Researcher: The surface this nanobody covers is a patch of helices and adjoining loops on a Pseudomonas DUF2388 domain-containing protein.

Target: MITVDGMSDISGLKKRVYSVEEIEASRYYLASDGMLQAAYFTSALQRFRQESPDSELNDLAVAALISSQ

Starting nanobody: QVQLQESGGGLVQPGGSLRLSCAASGFTFSNYWMSWVRQAPEKGLEWVSTIEENGNYTYYKDSVKGRFTVSRDNAKNTLYLQMNSLKPEDAAQYYCARFNGRYAHYGRGGVDLRGQGTQVTVSS

Structure prediction before any mutation:
Amino acid sequence: MITVDGMSDISGLKKRVYSVEEIEASRYYLASDGMLQAAYFTSALQRFRQESPDSELNDLAVAALISSQ
Amino acid sequence: QVQLQESGGGLVQPGGSLRLSCAASGFTFSNYWMSWVRQAPEKGLEWVSTIEENGNYTYYKDSVKGRFTVSRDNAKNTLYLQMNSLKPEDAAQYYCARFNGRYAHYGRGGVDLRGQGTQVTVSS
């Protein structure tokens, strides 16, 4: 599953792996300047907020981060 | 002076076609994503399409996919929107918009410049 620093059973790495659908939805959120928010982006955003509660990134910045993966 | 100027709007029948152009000046056009947005009476601003700086990626609102094609010519500093199979619900003032690269990196207000718009009217 995971490359050099990845293990197939390491649950922590799932925090940094977004599905193809989540990445695509994040790209559309960013490209639409936040005007199009698909359910997959809402889900990805919720997971980011749970995993990075101290982050000061706003929703567009989170979309940019996810879409770069 | 930084400027976006749209043209190519007009009156067409349903099923017709129009090609919109947006001439950019006063900034390095090829460094920016560009978008088309539109505004119809009694509706807020609606995103239509976006194209990344090199043209390799394009994005469309679902209702226009397959009918509209966004493109750019960086040598001419021009953004285009080819609109085919036009419907009454496509009637609107169309604006081209520039994504502010600095704000996009921080996710704050991606669009930082918009033109005056060009009117598209679709009537039977």

Numbering is sequential along each chain, with no antibody scheme. What are the comparisons based on?

Modeller: Every structure and outcome here is computed from a predicted interface, not measured. Each mutant is compared with the working design, meaning the best so far.

Researcher: The binder's W33, in CDR1, rests against target L30 and A31. Is binding impaired by W33V?

Modeller: Yes, severely, in the prediction. The mutant has no reliable placement on the target. Valine is still hydrophobic, but probably too short to cover the surface that tryptophan's broad ring reaches.

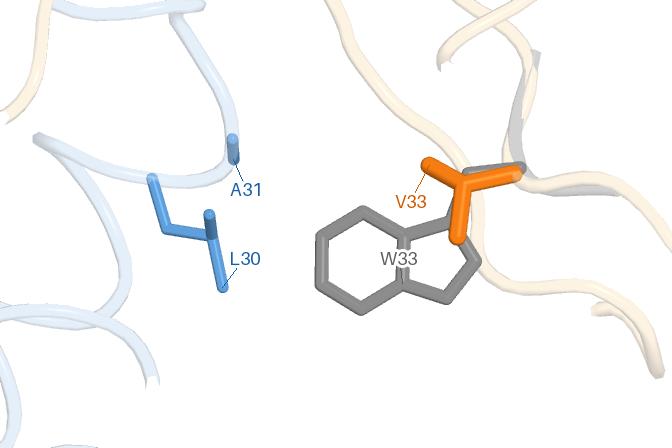
W33V overlaid on the earlier pose, with the old side chain gray, the new one orange and target L30 and A31 blue. Here and below, any dashes link polar atoms that lie close in one sampled model; the discussion ignores those that don't recur across predictions.

Researcher: Y59, in CDR2, lies against target R27, Y28 and A31. How does Y59I change binding?

Modeller: It sharply erodes predicted binding, and no convincing complex emerges. A flat ring likely spreads across these helix residues in a way that branched isoleucine cannot.

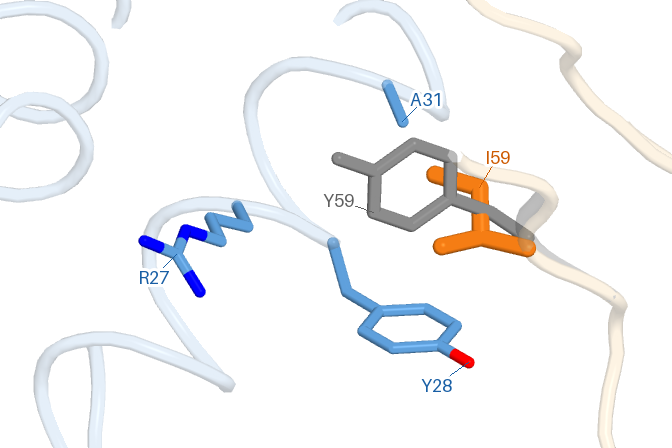
Y59I on the earlier pose, beside target R27, Y28 and A31.

Researcher: R108, in CDR3, only grazes target N58 and L60. Would you expect R108E to help the binder engage?

Modeller: No, predicted engagement seems unaffected, so R108 stays. Glutamate brushes the same residues. Tolerating a charge reversal suggests that this side chain contributes little to the interface.

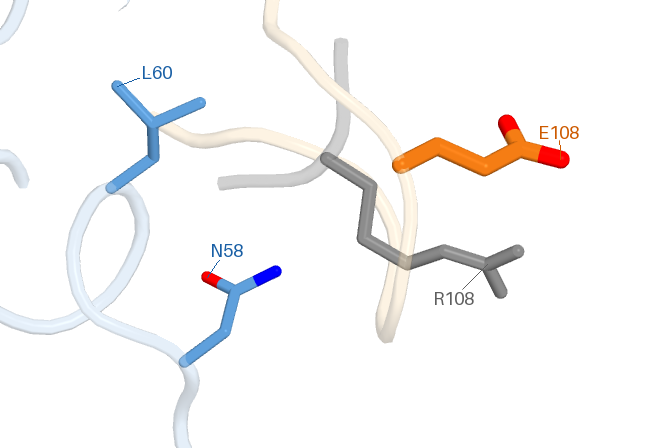
R108E with target N58 and L60.

Researcher: The binder's T50 touches target A31 and hydrogen-bonds to its backbone, while F99, in CDR3, meets target L30, A31 and D33. I need something at least as good as the working design. Does T50N+F99Y clear that bar?

Modeller: No, it is predicted to fall far short, with no dependable pose. Asparagine changes the hydrogen-bonding geometry and tyrosine adds a hydroxyl to a packed ring, but this pair cannot show which matters.

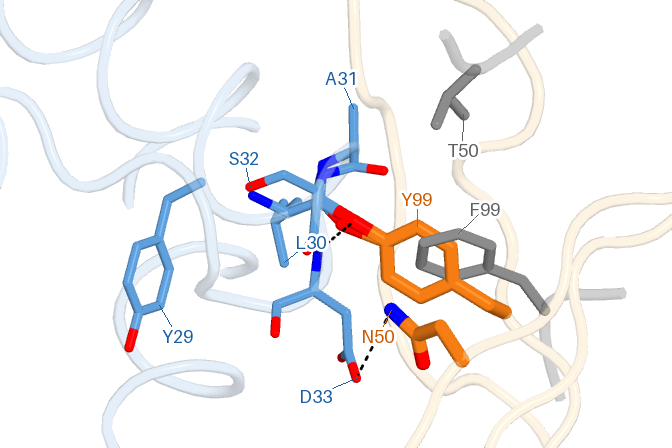
T50N+F99Y with target L30, A31, S32 and D33.

Researcher: The binder's W33 and F99 both cover target L30 and A31, with F99 also reaching target D33. What is your verdict on W33H+F99T?

Modeller: Unfavourable; modelled binding drops steeply, and the binder's position becomes uncertain. Both replacements are smaller and more polar, so lost hydrophobic cover is plausible, though their effects cannot be separated.

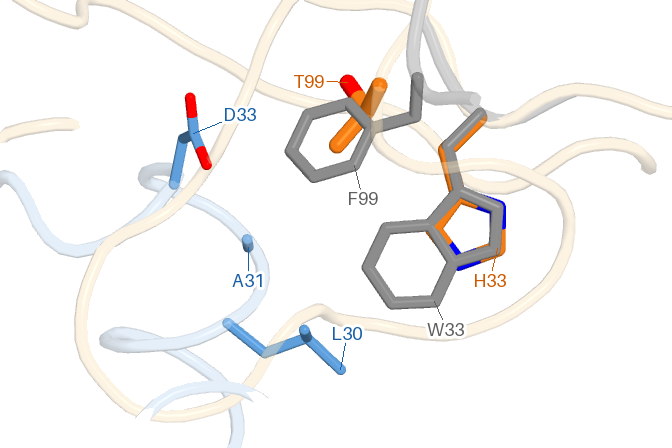
W33H+F99T on the earlier pose, near target L30, A31 and D33.

Researcher: G109, in CDR3, makes only glancing contact with target D33 and L60. Does G109M leave binding better or worse?

Modeller: Better, by prediction, and G109M enters the working design. Methionine settles against target L30 and A64, the pose shifts, and the binder's Y103 gains contact with target A61. The flexible nonpolar chain probably fills space that glycine leaves empty.

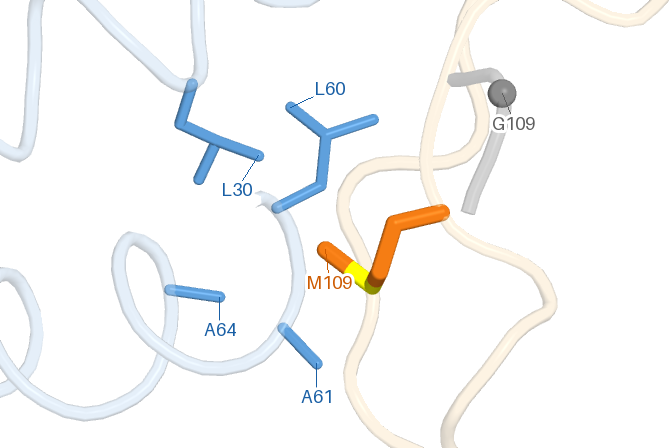
G109M with target L30, L60, A61 and A64, the old binder overlaid on the new pose.

Researcher: Y106, also in CDR3, has no consistent contact with the target. Does Y106P impair binding?

Modeller: Yes, predicted binding is weaker, so Y106 stays. Proline touches target L57, but the pose moves and the binder's Y103 loses target A61. Proline's restricted backbone may reshape the loop at a cost that the new contact does not repay.

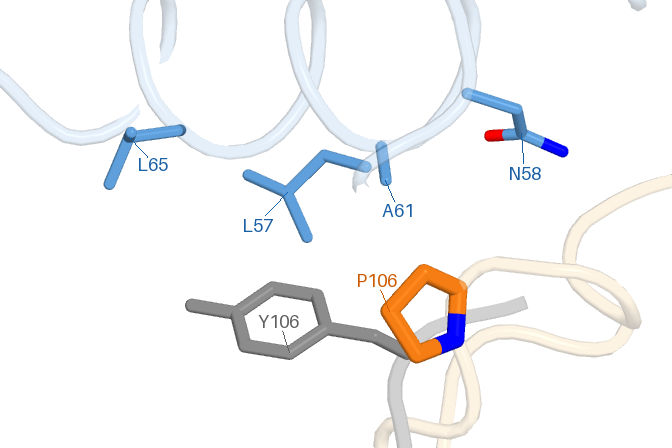
Y106P with target L57, N58, A61 and L65.

Researcher: The binder's F99 sits against target L30, A31 and D33. Briefly, what does F99L do to binding?

Modeller: It greatly weakens computed binding, leaving no trustworthy pose. Leucine keeps the position nonpolar, so the size and flatness of the ring seem to matter beyond hydrophobicity alone.

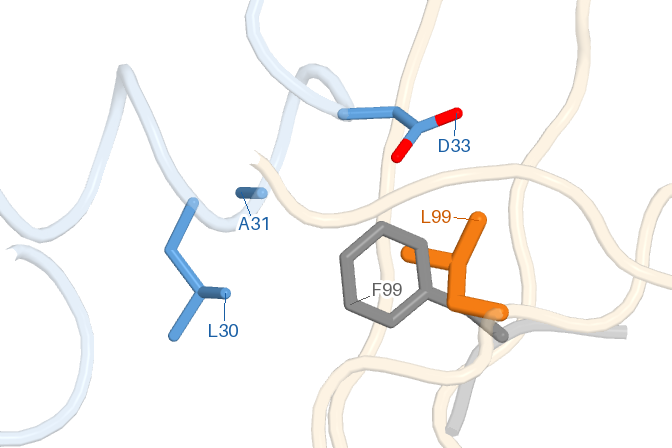
F99L on the earlier pose, beside target L30, A31 and D33.

Researcher: T50, in CDR2, meets target A31 through both packing and a hydrogen bond to its backbone. Should T50N on its own help engagement?

Modeller: No, it is expected to hinder it badly, and no clear binding arrangement appears. Asparagine can form hydrogen bonds, but its longer amide probably fits poorly where threonine's hydroxyl sits. This edit could account for the T50N+F99Y result, which leaves F99Y's own effect unknown.

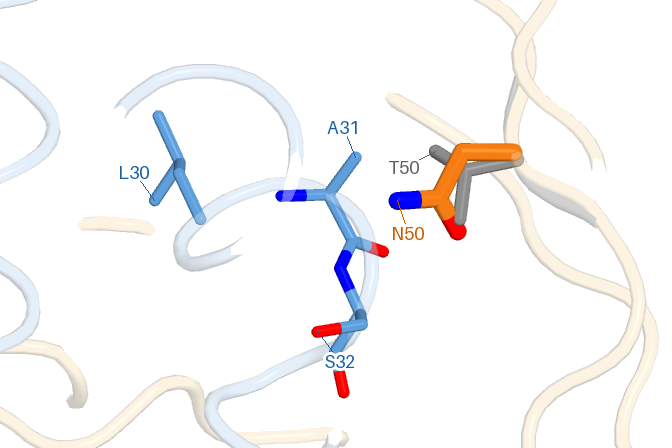
T50N on the earlier pose, near target L30, A31 and S32.

Researcher: S35, in CDR1, just brushes target A31, and V111, in CDR3, leans on target D33. Does S35K+V111I at least match the working design?

Modeller: No, the prediction puts it far below, without a settled pose. A long, charged lysine may not fit near target A31, or isoleucine may crowd target D33. Neither edit can be blamed individually.

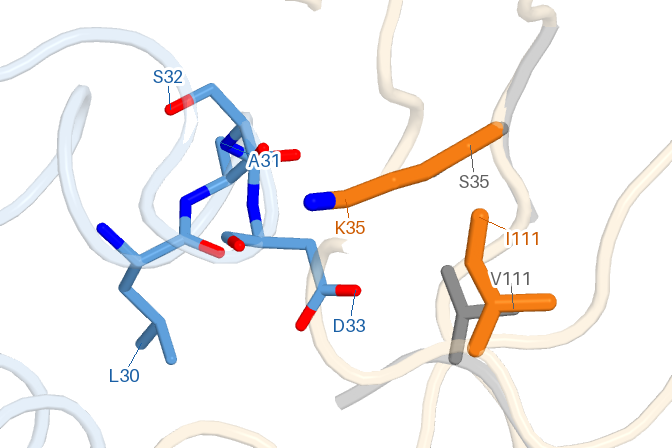
S35K+V111I on the earlier pose, with target L30, A31, S32 and D33.

Researcher: Back to the binder's Y59, whose ring spans target R27, Y28 and A31. How would you judge Y59D?

Modeller: Strongly unfavourable for predicted binding, with the docking left unresolved. Aspartate might seem a partner for target R27, but it is short and gives up the ring. Together with Y59I, this suggests a need for broad aromatic contact.

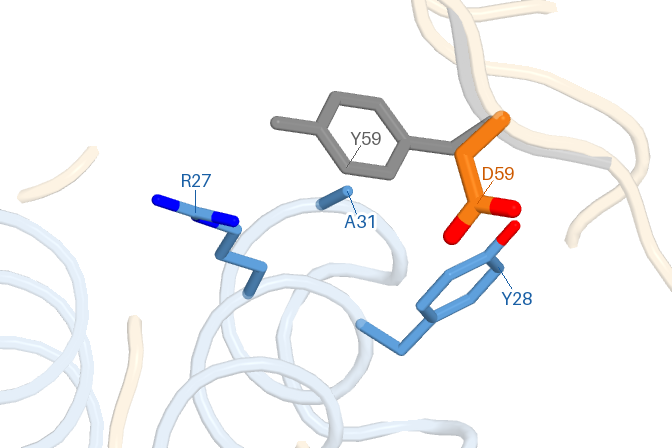
Y59D on the earlier pose, against target R27, Y28 and A31.

Researcher: In CDR3, G101 has no lasting target contact, while Y103 rests on target A61. Is binding better or worse with G101L+Y103N?

Modeller: Better, as modelled, and both edits join G109M in the working design. L101 reaches target L30, whereas N103 holds no regular contact. The added hydrophobic packing plausibly outweighs the loss at target A61, though neither edit is assessed alone.

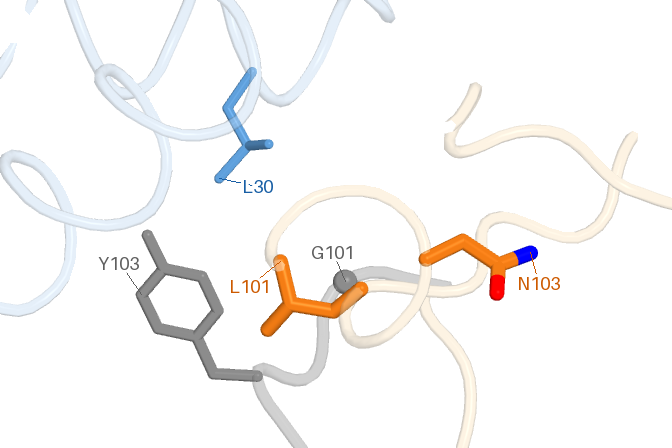
G101L+Y103N with target L30, the old binder overlaid on the new pose.

Researcher: A104, in CDR3, lightly touches target A61. Is binding impaired by A104Y?

Modeller: No, it is predicted to be preserved at about the same level, and the working design keeps alanine. Tyrosine lies against target L57 and A61. The contacts do not explain why that extra packing brings no gain.

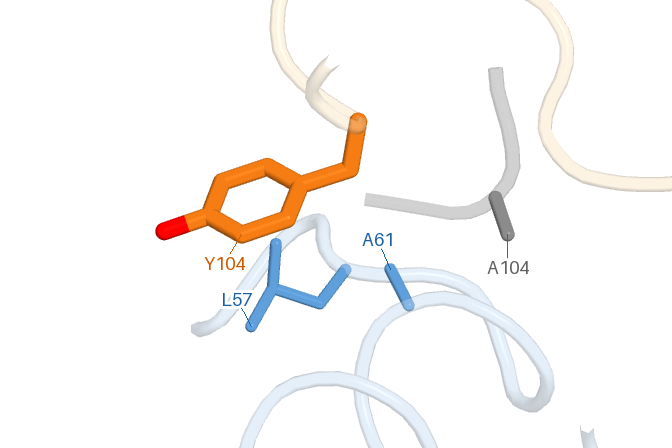
A104Y with target L57 and A61, the old binder overlaid on the new pose.

Researcher: The binder's T50 sits against target A31, hydrogen-bonded to its backbone. How does T50Y change binding?

Modeller: It erodes predicted binding drastically, and the mutant cannot be placed with confidence. Tyrosine has a hydroxyl too, but at the far end of a bulky ring. Since asparagine also fares badly, the site appears to need threonine's short reach and compact shape.

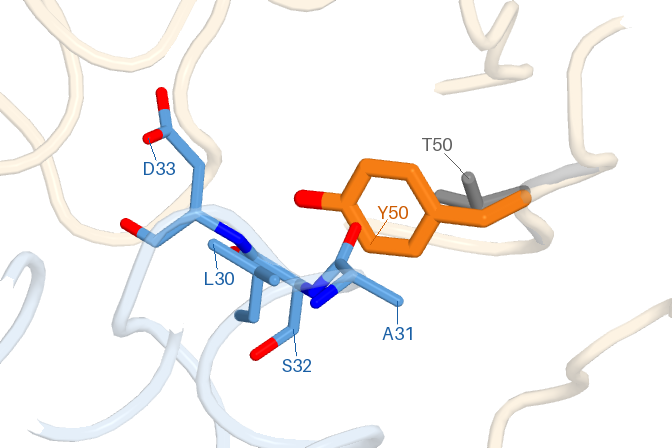
T50Y on the earlier pose, with target L30, A31, S32 and D33.

Researcher: Take the binder's A104 again, with its faint contact to target A61. Would you expect A104L to help?

Modeller: Yes, it is predicted to help, and it joins the working design. Leucine nestles against target L60 and A61, and the binder's M109 gains contact with target D33. Tyrosine reaches target L57 instead of L60, so where the added bulk lands may matter more than its amount.

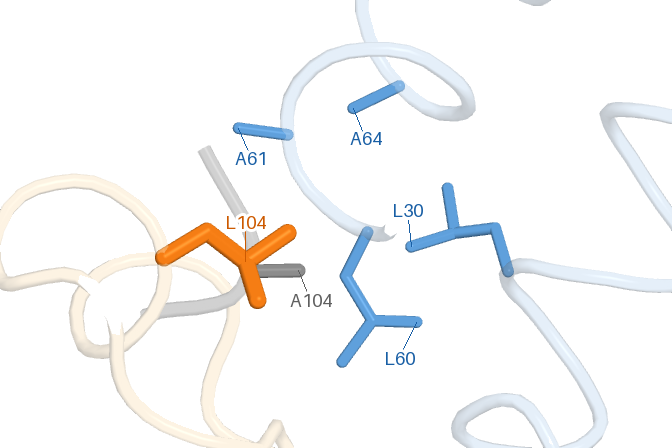
A104L with target L30, L60, A61 and A64.

Researcher: The binder's F99 now contacts target L30 and D33. Is the F99D mutant at least as good as the working design?

Modeller: No, its computed binding falls far short, and no credible pose remains. Aspartate removes the ring and would put a negative charge near target D33. Repulsion may contribute, but the result for uncharged leucine suggests that losing the ring is damaging enough.

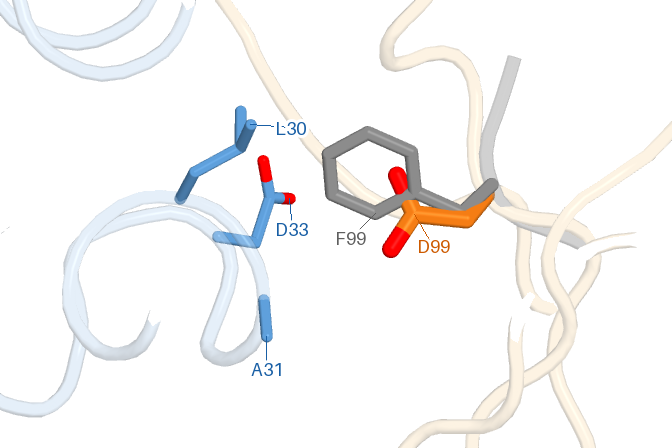
F99D on the earlier pose, near target L30, A31 and D33.

Researcher: The binder's L104 lies against target L60 and A61. What verdict does L104P get?

Modeller: Unfavourable; predicted binding goes down a long way, so leucine stays. Proline keeps no stable target contact. The backbone hydrogen bonds from binder G107 to target N58 and from binder G110 to target D33 also disappear, as does M109's contact with that aspartate. Losses this widespread suggest that proline distorts CDR3.

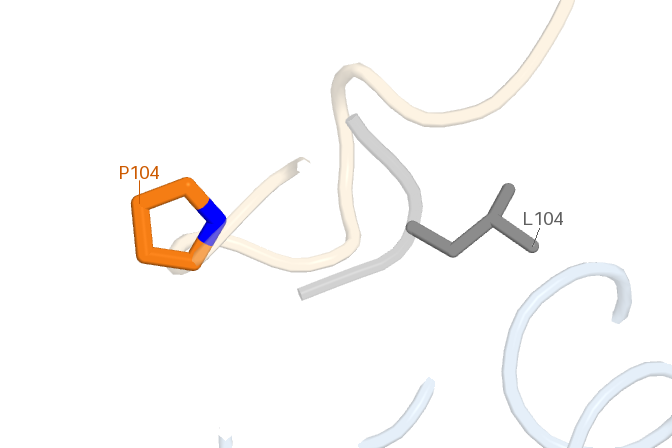
L104P, with the old binder overlaid on the new pose.

Researcher: Which design is best overall?

Modeller: The one carrying G101L+Y103N+A104L+G109M. It is predicted to bind far better than the start, and its interface is modelled with confidence.

Final nanobody: QVQLQESGGGLVQPGGSLRLSCAASGFTFSNYWMSWVRQAPEKGLEWVSTIEENGNYTYYKDSVKGRFTVSRDNAKNTLYLQMNSLKPEDAAQYYCARFNLRNLHYGRMGVDLRGQGTQVTVSS

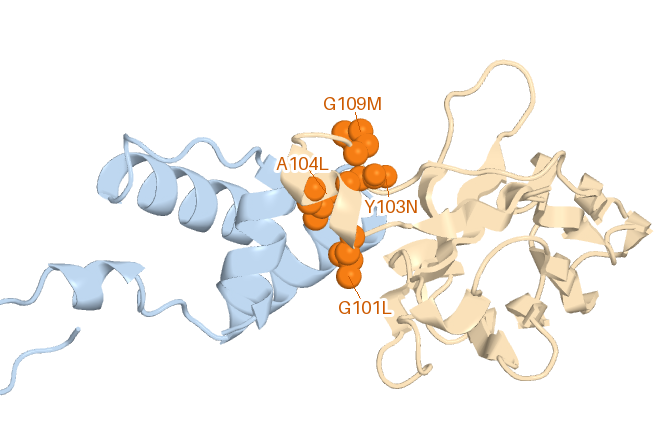
The whole final complex, with the target pale blue, the binder pale orange and side chains that differ from the start as orange spheres.

Researcher: What does this target want from a binder?

Modeller: The predictions favour aromatic cover over the target helix that carries R27, Y28, L30 and A31. The binder supplies it with W33, Y59 and F99, where the smaller replacements tried fare badly even when hydrophobic. Compact T50 adds a hydrogen bond to the backbone of target A31. Framework W47 bonds to that backbone too and covers target Y28, S32, M35 and L36, while binder L45 meets target M35, though no mutant probes either position.

In CDR3, they favour nonpolar side chains that extend the covered patch: M109, which in the final design meets target D33 and L60, and L104, against target L60 and A61. L101 on target L30 fits that pattern, although its gain comes paired with Y103N. The loop should also keep its backbone hydrogen bonds, from G107 to target N58 and from G110 and V111 to target D33. Either charge seems acceptable at binder position 108.

On the binder, the predictions argue against shrinking the aromatic residues at 33, 59 and 99, enlarging T50, combining S35K with V111I, or putting proline at 104 or 106, where it costs contacts elsewhere in the loop.